# Variants of a nanobody against a Fis family transcriptional regulator

The target was a Fis family transcriptional regulator from Actinomycetes, possibly a single domain of it.

Target sequence: MPSTLSDSDRTLLDFEARAPRSLGAKEESIRQELGLTPTRYYQRLNLLLESPDALAYAPQLVRRLRALRERG

Starting nanobody, numbered sequentially: QVQLVESGGGLVQPGGSLRLSCAASGFTISDYLMTWVRQAPGKGPEWIADIEDDEITFRDDSTKGRFTISRDNAKNTLYLQMTSLKPEDTALYYCTALPIKDPFGLLIKTYRGPGTQVTVSS

Computed backbone of the complex, before any changes:
Amino acid sequence: MPSTLSDSDRTLLDFEARAPRSLGAKEESIRQELGLTPTRYYQRLNLLLESPDALAYAPQLVRRLRALRERG
Amino acid sequence: QVQLVESGGGLVQPGGSLRLSCAASGFTISDYLMTWVRQAPGKGPEWIADIEDDEITFRDDSTKGRFTISRDNAKNTLYLQMTSLKPEDTALYYCTALPIKDPFGLLIKTYRGPGTQVTVSS
């Protein structure tokens, strides 16, 4: 049973689920709360969306984000 | 047109070394977050290391001690030097690019290459 989600992976998904709608506020929170640049945050999130473990952890979030990415 | 092409993979014995290359065209790699990612069969993709504005990050200390990420801006190429390879390093290795300086969202197009296979087996 491979749980490949790290603590930081789960933190990133949990943050996305509760993130502010305002882009500026979200990016500020990414820097302050996660210690990441927004570029790194989004790259890591994009990879998590392809993970079966991330889908199992947060199914509605992951499905919603995949659908938004596909719309373009 | 944007393209990323990885090379340098192959079959290697445990303890061996490989140098992977990711040649980019259609964009300047120093304007992007460049990331090495690997994916083993049946698993989700795993980022290994990235470089953004000369700042390097590794996912964990195990690969940091054995792998080195670098880039050559003149050749527009990203590298991953791998040493002390183990069977668990077996995976498809590919690079990704995400722009540093534009507004971001999940909808911003990231680029990736088709990957190069690394197989570590006795």
């Amino acid at each position: 049973m491979p749980s490949t989600l790290s603590d930081s992976d789960r933190t990133l998904l949990d943050f996305e689920a509760r993130a502010p709608r305002s882009l500026g506020a979200k990016e500020e929170s990414i820097r302050q709360e996660l210690g990441l640049t927004p570029t790194r945050y989004y790259q890591r999130l994009n990879l998590l969306l392809e993970s079966p473990d991330a889908l199992a952890y947060a199914p509605q979030l992951v499905r919603r984000l995949r659908a938004l990415r596909e719309r373009g | 047109q944007v393209q990323l092409v990885e090379s340098g993979g192959g079959l290697v014995q445990p303890g061996g070394s490989l140098r992977l290359s990711c040649a980019a065209s259609g964009f300047t790699i120093s304007d992007y977050l460049m990331t090495w990612v690997r994916q083993a069969p049946g698993k989700g993709p795993e980022w290994i290391a990235d470089i953004e504005d000369d700042e390097i990050t590794f996912r964990d200390d195990s690969t940091k001690g054995r792998f080195t990420i670098s880039r050559d801006n003149a050749k527009n190429t990203l590298y991953l030097q791998m040493t002390s390879l183990k069977p668990e390093d077996t995976a498809l290795y590919y690079c990704t690019a995400l722009p540093i300086k534009d507004p971001f969202g999940l909808l911003i197009k990231t680029y990736r290459g088709p990957g190069t296979q690394v197989t570590v087996s006795s």

All structures and effects described here were computed, and none was confirmed by experiment.

## L to R at position 33 and L to T at position 106

This double mutant ranked far lower than the starting nanobody, which remained the working design. Binder L33 in CDR1 had rested against target T39, R40 and Q43, and L106 in CDR3 against target L45, L49 and L65. The mutant could not be placed reliably. A positive charge beside target R40, a smaller hydrophobic surface at position 106, or both may have been responsible.

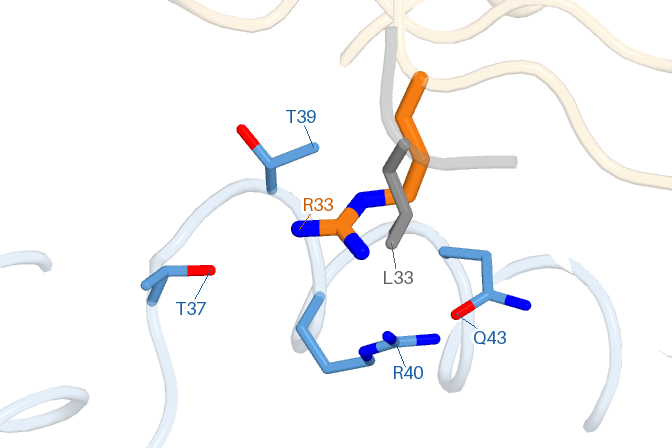
L to R at position 33 near target T37, T39, R40 and Q43, with the old side chain gray, the new one orange and target residues blue. These views use one predicted model apiece and draw its polar contacts as dashes; a bond that most other predictions lack is treated as absent in the text.

## R to Y at position 59

The predicted effect of tyrosine here was strongly negative. Binder R59 in CDR2 had formed a salt bridge with target D9, which a neutral ring cannot reproduce. That loss was only a tentative explanation, since the mutant's binding geometry was uncertain.

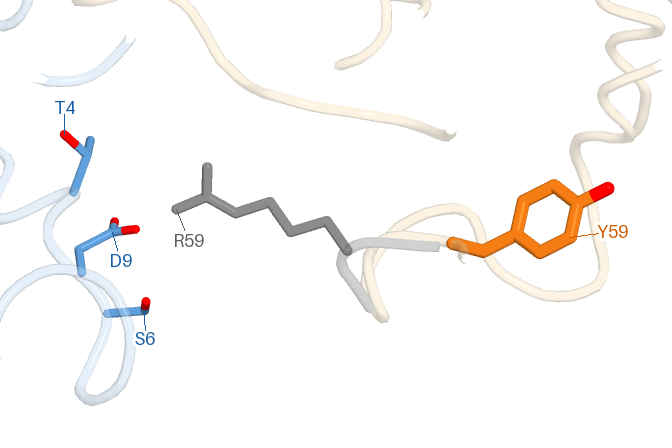
R to Y at position 59, superposed on the earlier pose, with target T4, S6 and D9.

## I to T at position 56

The threonine mutant came out far behind in the prediction. Old and new residues alike only grazed target R40. Elsewhere, binder D50 lost its packing against target R40, binder E52 lost its packing against target T37, and target L45 passed from binder L106 to L107. An indirect disturbance of CDR2 was therefore possible.

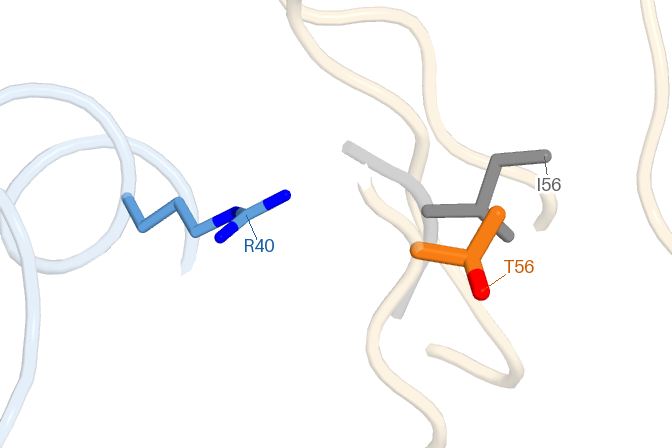
I to T at position 56 beside target R40.

## E to R at position 52 and R to N at position 59

Together, these mutations made the modelled interaction much weaker, and no dependable pose emerged. Binder E52 had packed against and hydrogen-bonded to target T37 while forming a salt bridge with target R40. Arginine would probably repel that partner, and asparagine at position 59 could not sustain the salt bridge to target D9. Their separate costs were unresolved.

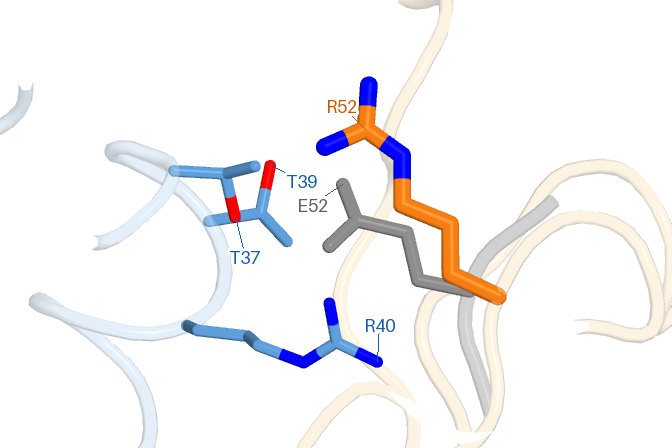
E to R at position 52, superposed on the earlier pose, with target T37, T39 and R40.

## T to Q at position 57

This mutation was expected to enhance affinity greatly, and the mutant became the working design. Binder T57 had hydrogen-bonded to target R40, whereas Q57 lay against that arginine and hydrogen-bonded to target R44. The longer side chain apparently let CDR2 engage both arginines from one position, outweighing the lost packing of binder L98 against target Y42.

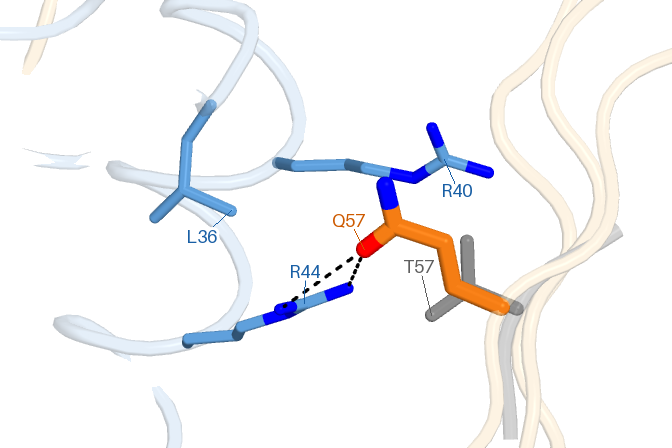
T to Q at position 57 with target L36, R40 and R44.

## I to Y at position 56

With tyrosine here, the nanobody ranked lower than the new working design. Like isoleucine, it made only marginal contact with target R40, so the contacts did not explain the decline.

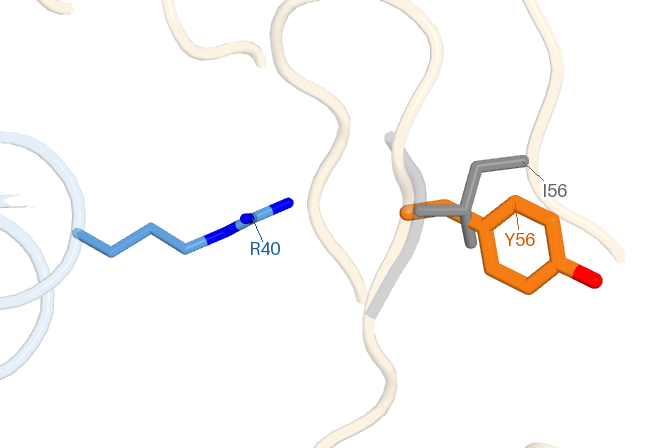
I to Y at position 56 beside target R40.

## E to Q at position 52 and R to A at position 59

The pair had a large negative predicted effect. Binder Q52 retained the hydrogen bond and packing with target T37 but lost the salt bridge to target R40, and binder A59 no longer reached target D9. Target Q43 also exchanged its hydrogen bond with binder T96 for packing with binder T35. Because glutamine is close to glutamate in shape, the result suggested that charge mattered at one or both mutated sites.

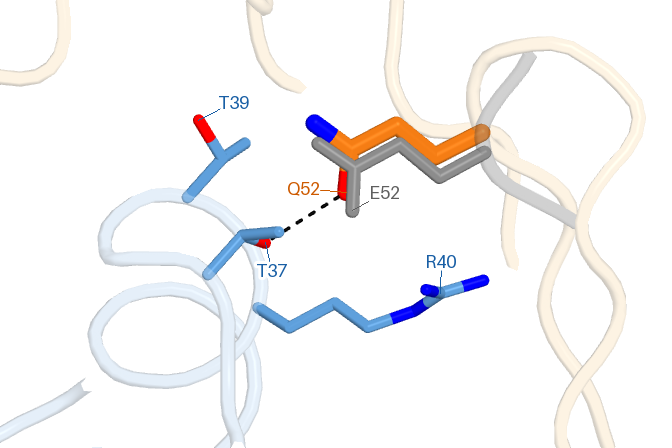
E to Q at position 52 with target T37, T39 and R40.

## E to S at position 52 and E to D at position 55

This mutant fell far behind the working design in the prediction. Binder D55 preserved the backbone hydrogen bond and salt bridge to target R40, but binder S52 scarcely reached that arginine and lost target T37. Binder L106 also left target L45 and L65. The contacts pointed toward the short, neutral serine, although neither mutation was tested alone.

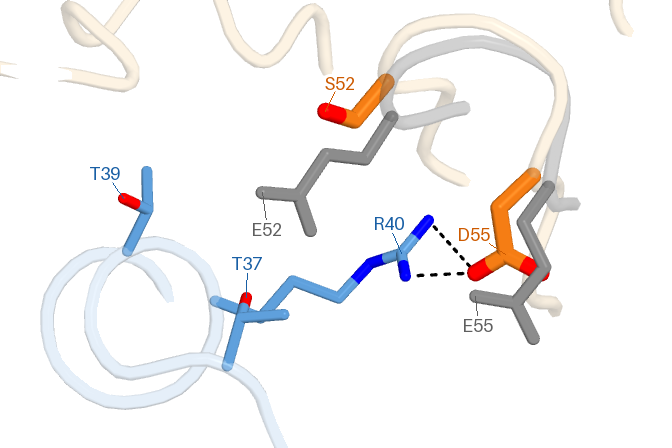
E to S at position 52 and E to D at position 55 with target T37, T39 and R40.

## G to L at position 105

The modelled interaction was essentially unchanged, and leucine was not carried forward. Binder G105 had only brushed target Y42, whereas L105 packed against target P38 and Y42. This gain may have been offset by binder L106 losing contact with target L45 and L65.

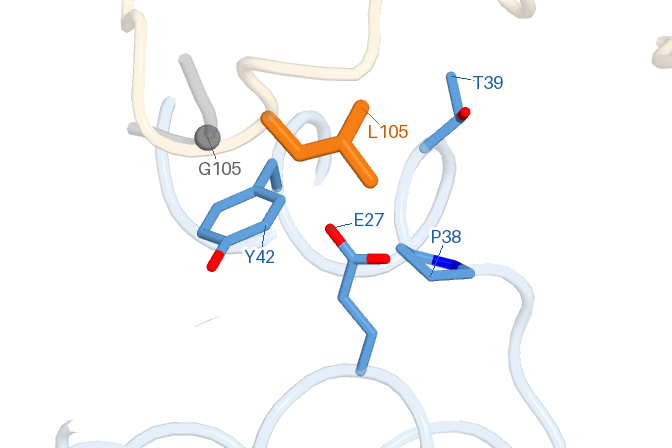
G to L at position 105 with target E27, P38, T39 and Y42.

## I to G at position 108 and T to D at position 110

This mutant ranked higher, and both mutations entered the working design. The original residues had hardly engaged the target. Binder G108 now made a backbone hydrogen bond to target N46, while binder D110 hydrogen-bonded to target Q43 and N46 and packed against the former.

Binder L106 gained its own backbone hydrogen bond to target N46 as it left target L45 and L65. Binder L107 picked up target L45, and binder L98 regained target Y42. Glycine's flexibility and aspartate's ability to accept hydrogen bonds may jointly have fitted CDR3 to the target's amide side chains.

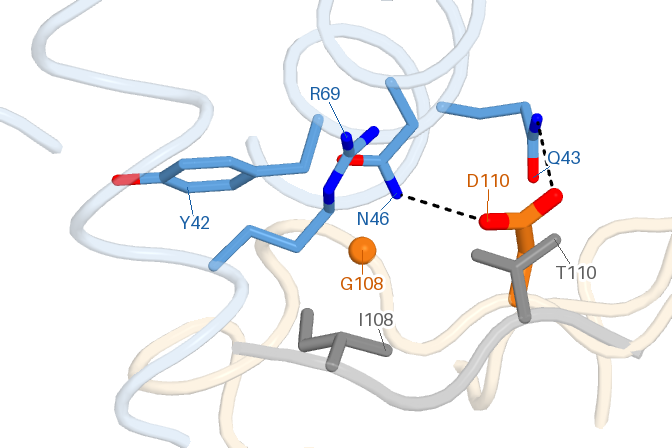
I to G at position 108 and T to D at position 110 with target Y42, Q43, N46 and R69.

## L to Q at position 107

Glutamine at this site was expected to reduce affinity. Binder L107 had nestled among target L45, L49, L65, L68 and R69, a largely hydrophobic helical surface, whereas Q107 merely skimmed target G72. Binder L106 lost its backbone hydrogen bond to target N46. A new salt bridge between binder R112 and target E50 apparently could not compensate for the vacated patch.

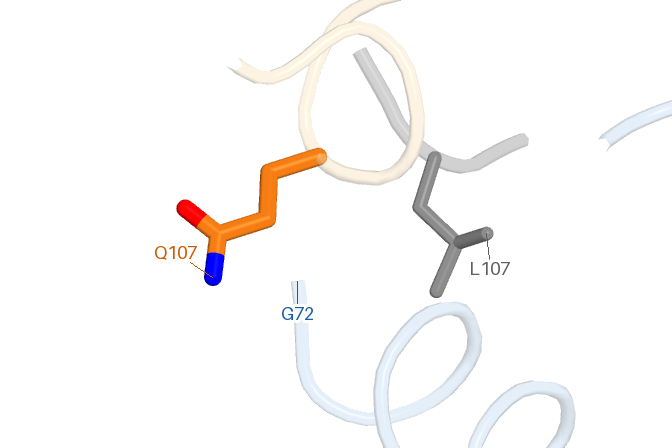
L to Q at position 107, with the old binder superposed on the new pose, near target G72.

## D to T at position 50 and L to F at position 98

The modelled interaction became far weaker with these mutations. Binder D50 had formed salt bridges with target R40 and R44, while T50 offered only a hydrogen bond to R40. Binder F98 kept leucine's partners, target T39, Y42 and Q43. Binder E52 lost its hold on target T37, although binder R112 again paired with target E50. Loss of the negative charge was a plausible cause, but a cost from the bulkier ring could not be excluded.

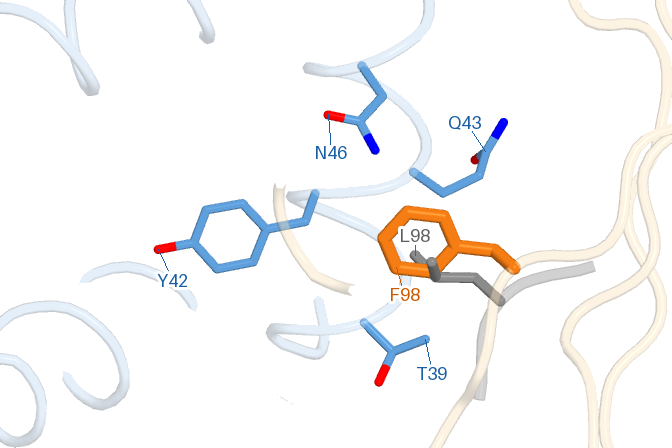
L to F at position 98 with target T39, Y42, Q43 and N46.

## L to D at position 107

The aspartate mutant ranked lower. Like glutamine, binder D107 abandoned the leucine-rich patch for a glancing contact with target G72. Binder G108 lost its backbone hydrogen bond to target N46, while binder R112 gained the salt bridge to target E50. Both substitutions implied that this position needed a hydrophobic side chain.

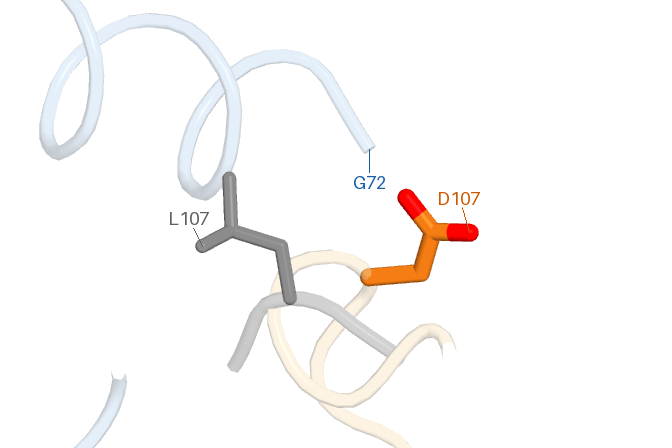
L to D at position 107, with the old binder superposed on the new pose, near target G72.

## P to A at position 103

Alanine came out ahead in the prediction and joined the working design. Binder P103 had leaned on target P38, whereas A103 sat against target L23 and Y42. Target T39 gained a backbone hydrogen bond with binder K101 and packing with binder L106, although binder L107 lost target L45 and L49. Removing proline's backbone constraint may have let CDR3 settle more favorably.

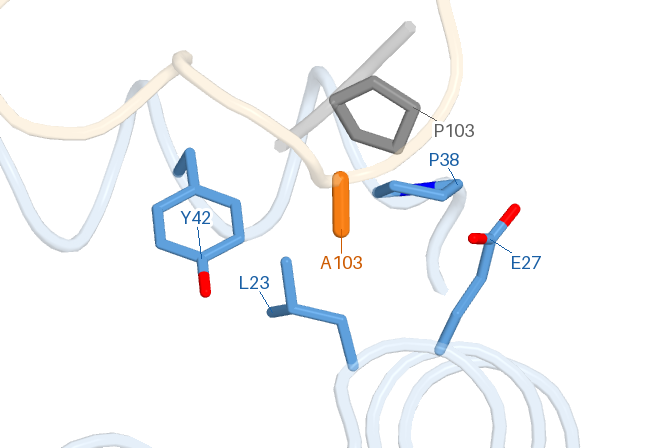
P to A at position 103 with target L23, E27, P38 and Y42.

## T to Y at position 35

The predicted effect of this mutation was negative. Binder T35 had barely reached target Q43. Y35 packed against that glutamine, which lost its hydrogen bonds with binder T96 and D110 and its packing with the latter. The large ring probably displaced better polar partners, despite an added salt bridge from binder R112 to target E50.

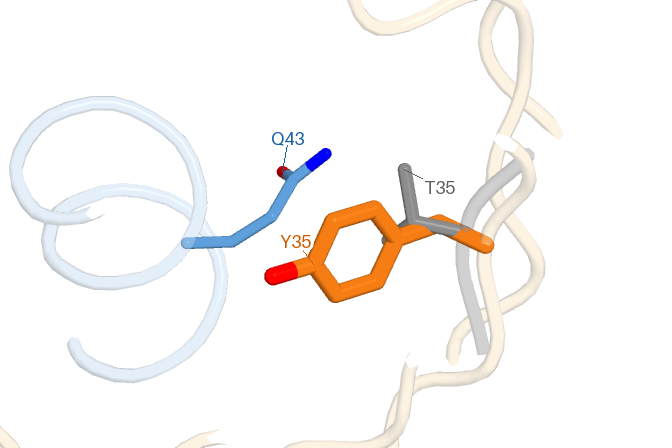
T to Y at position 35 beside target Q43.

## G to V at position 108

Valine was expected to reduce affinity sharply. Binder V108 kept the backbone hydrogen bond to target N46, but target T39 lost backbone hydrogen bonds with binder P99 and K101 and packing with binder L106. New contacts from binder I100, T35 and R112 to target T39, Q43 and E50, respectively, did not compensate. The branched side chain may have disfavored a loop shape accessible to glycine.

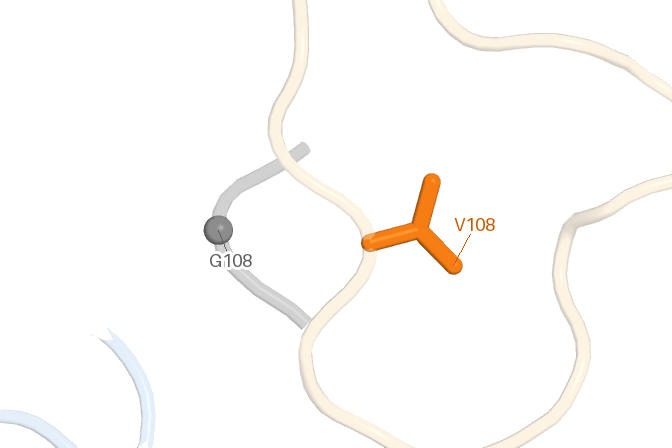
G to V at position 108, with the old binder superposed on the new pose.

## The final design and the target's preferences

The best design combined T to Q at position 57, P to A at position 103, I to G at position 108 and T to D at position 110. It ranked far higher than the starting nanobody, and its interface was predicted with confidence.

Final sequence: QVQLVESGGGLVQPGGSLRLSCAASGFTISDYLMTWVRQAPGKGPEWIADIEDDEIQFRDDSTKGRFTISRDNAKNTLYLQMTSLKPEDTALYYCTALPIKDAFGLLGKDYRGPGTQVTVSS

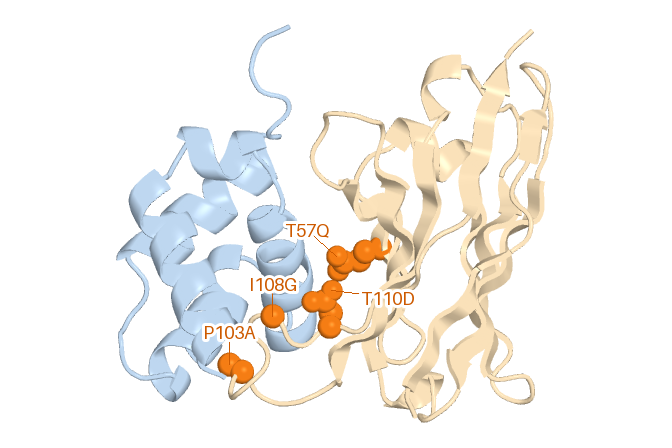
The final complex, with the target pale blue, the binder pale orange and side chains that differ from the start as orange spheres.

The predictions favored an acidic, polar CDR2 around target R40 and R44, supplied by binder D50, E52, E55 and Q57. They also favored retaining binder I56 and R59, although neither was a clear contact in the final model. Binder L33 and L98 provided packing around target T39 and Q43, while the unvaried framework residues V37, P45 and W47 covered target L47.

In CDR3, the preferred arrangement had alanine at position 103 against target L23 and Y42, and hydrophobic leucine at 107 against target Y42, L68 and R69. Glycine at 108 accompanied backbone hydrogen bonds to target T39 and N46, and binder T96 and D110 provided polar partners for target Q43.

The predictions disfavored mutants that removed charge at binder position 50, 52 or 59, although 50 and 52 were changed only alongside other sites. They also argued against a polar residue at 107 and added bulk at 35 or 108, even when those mutations created contacts elsewhere.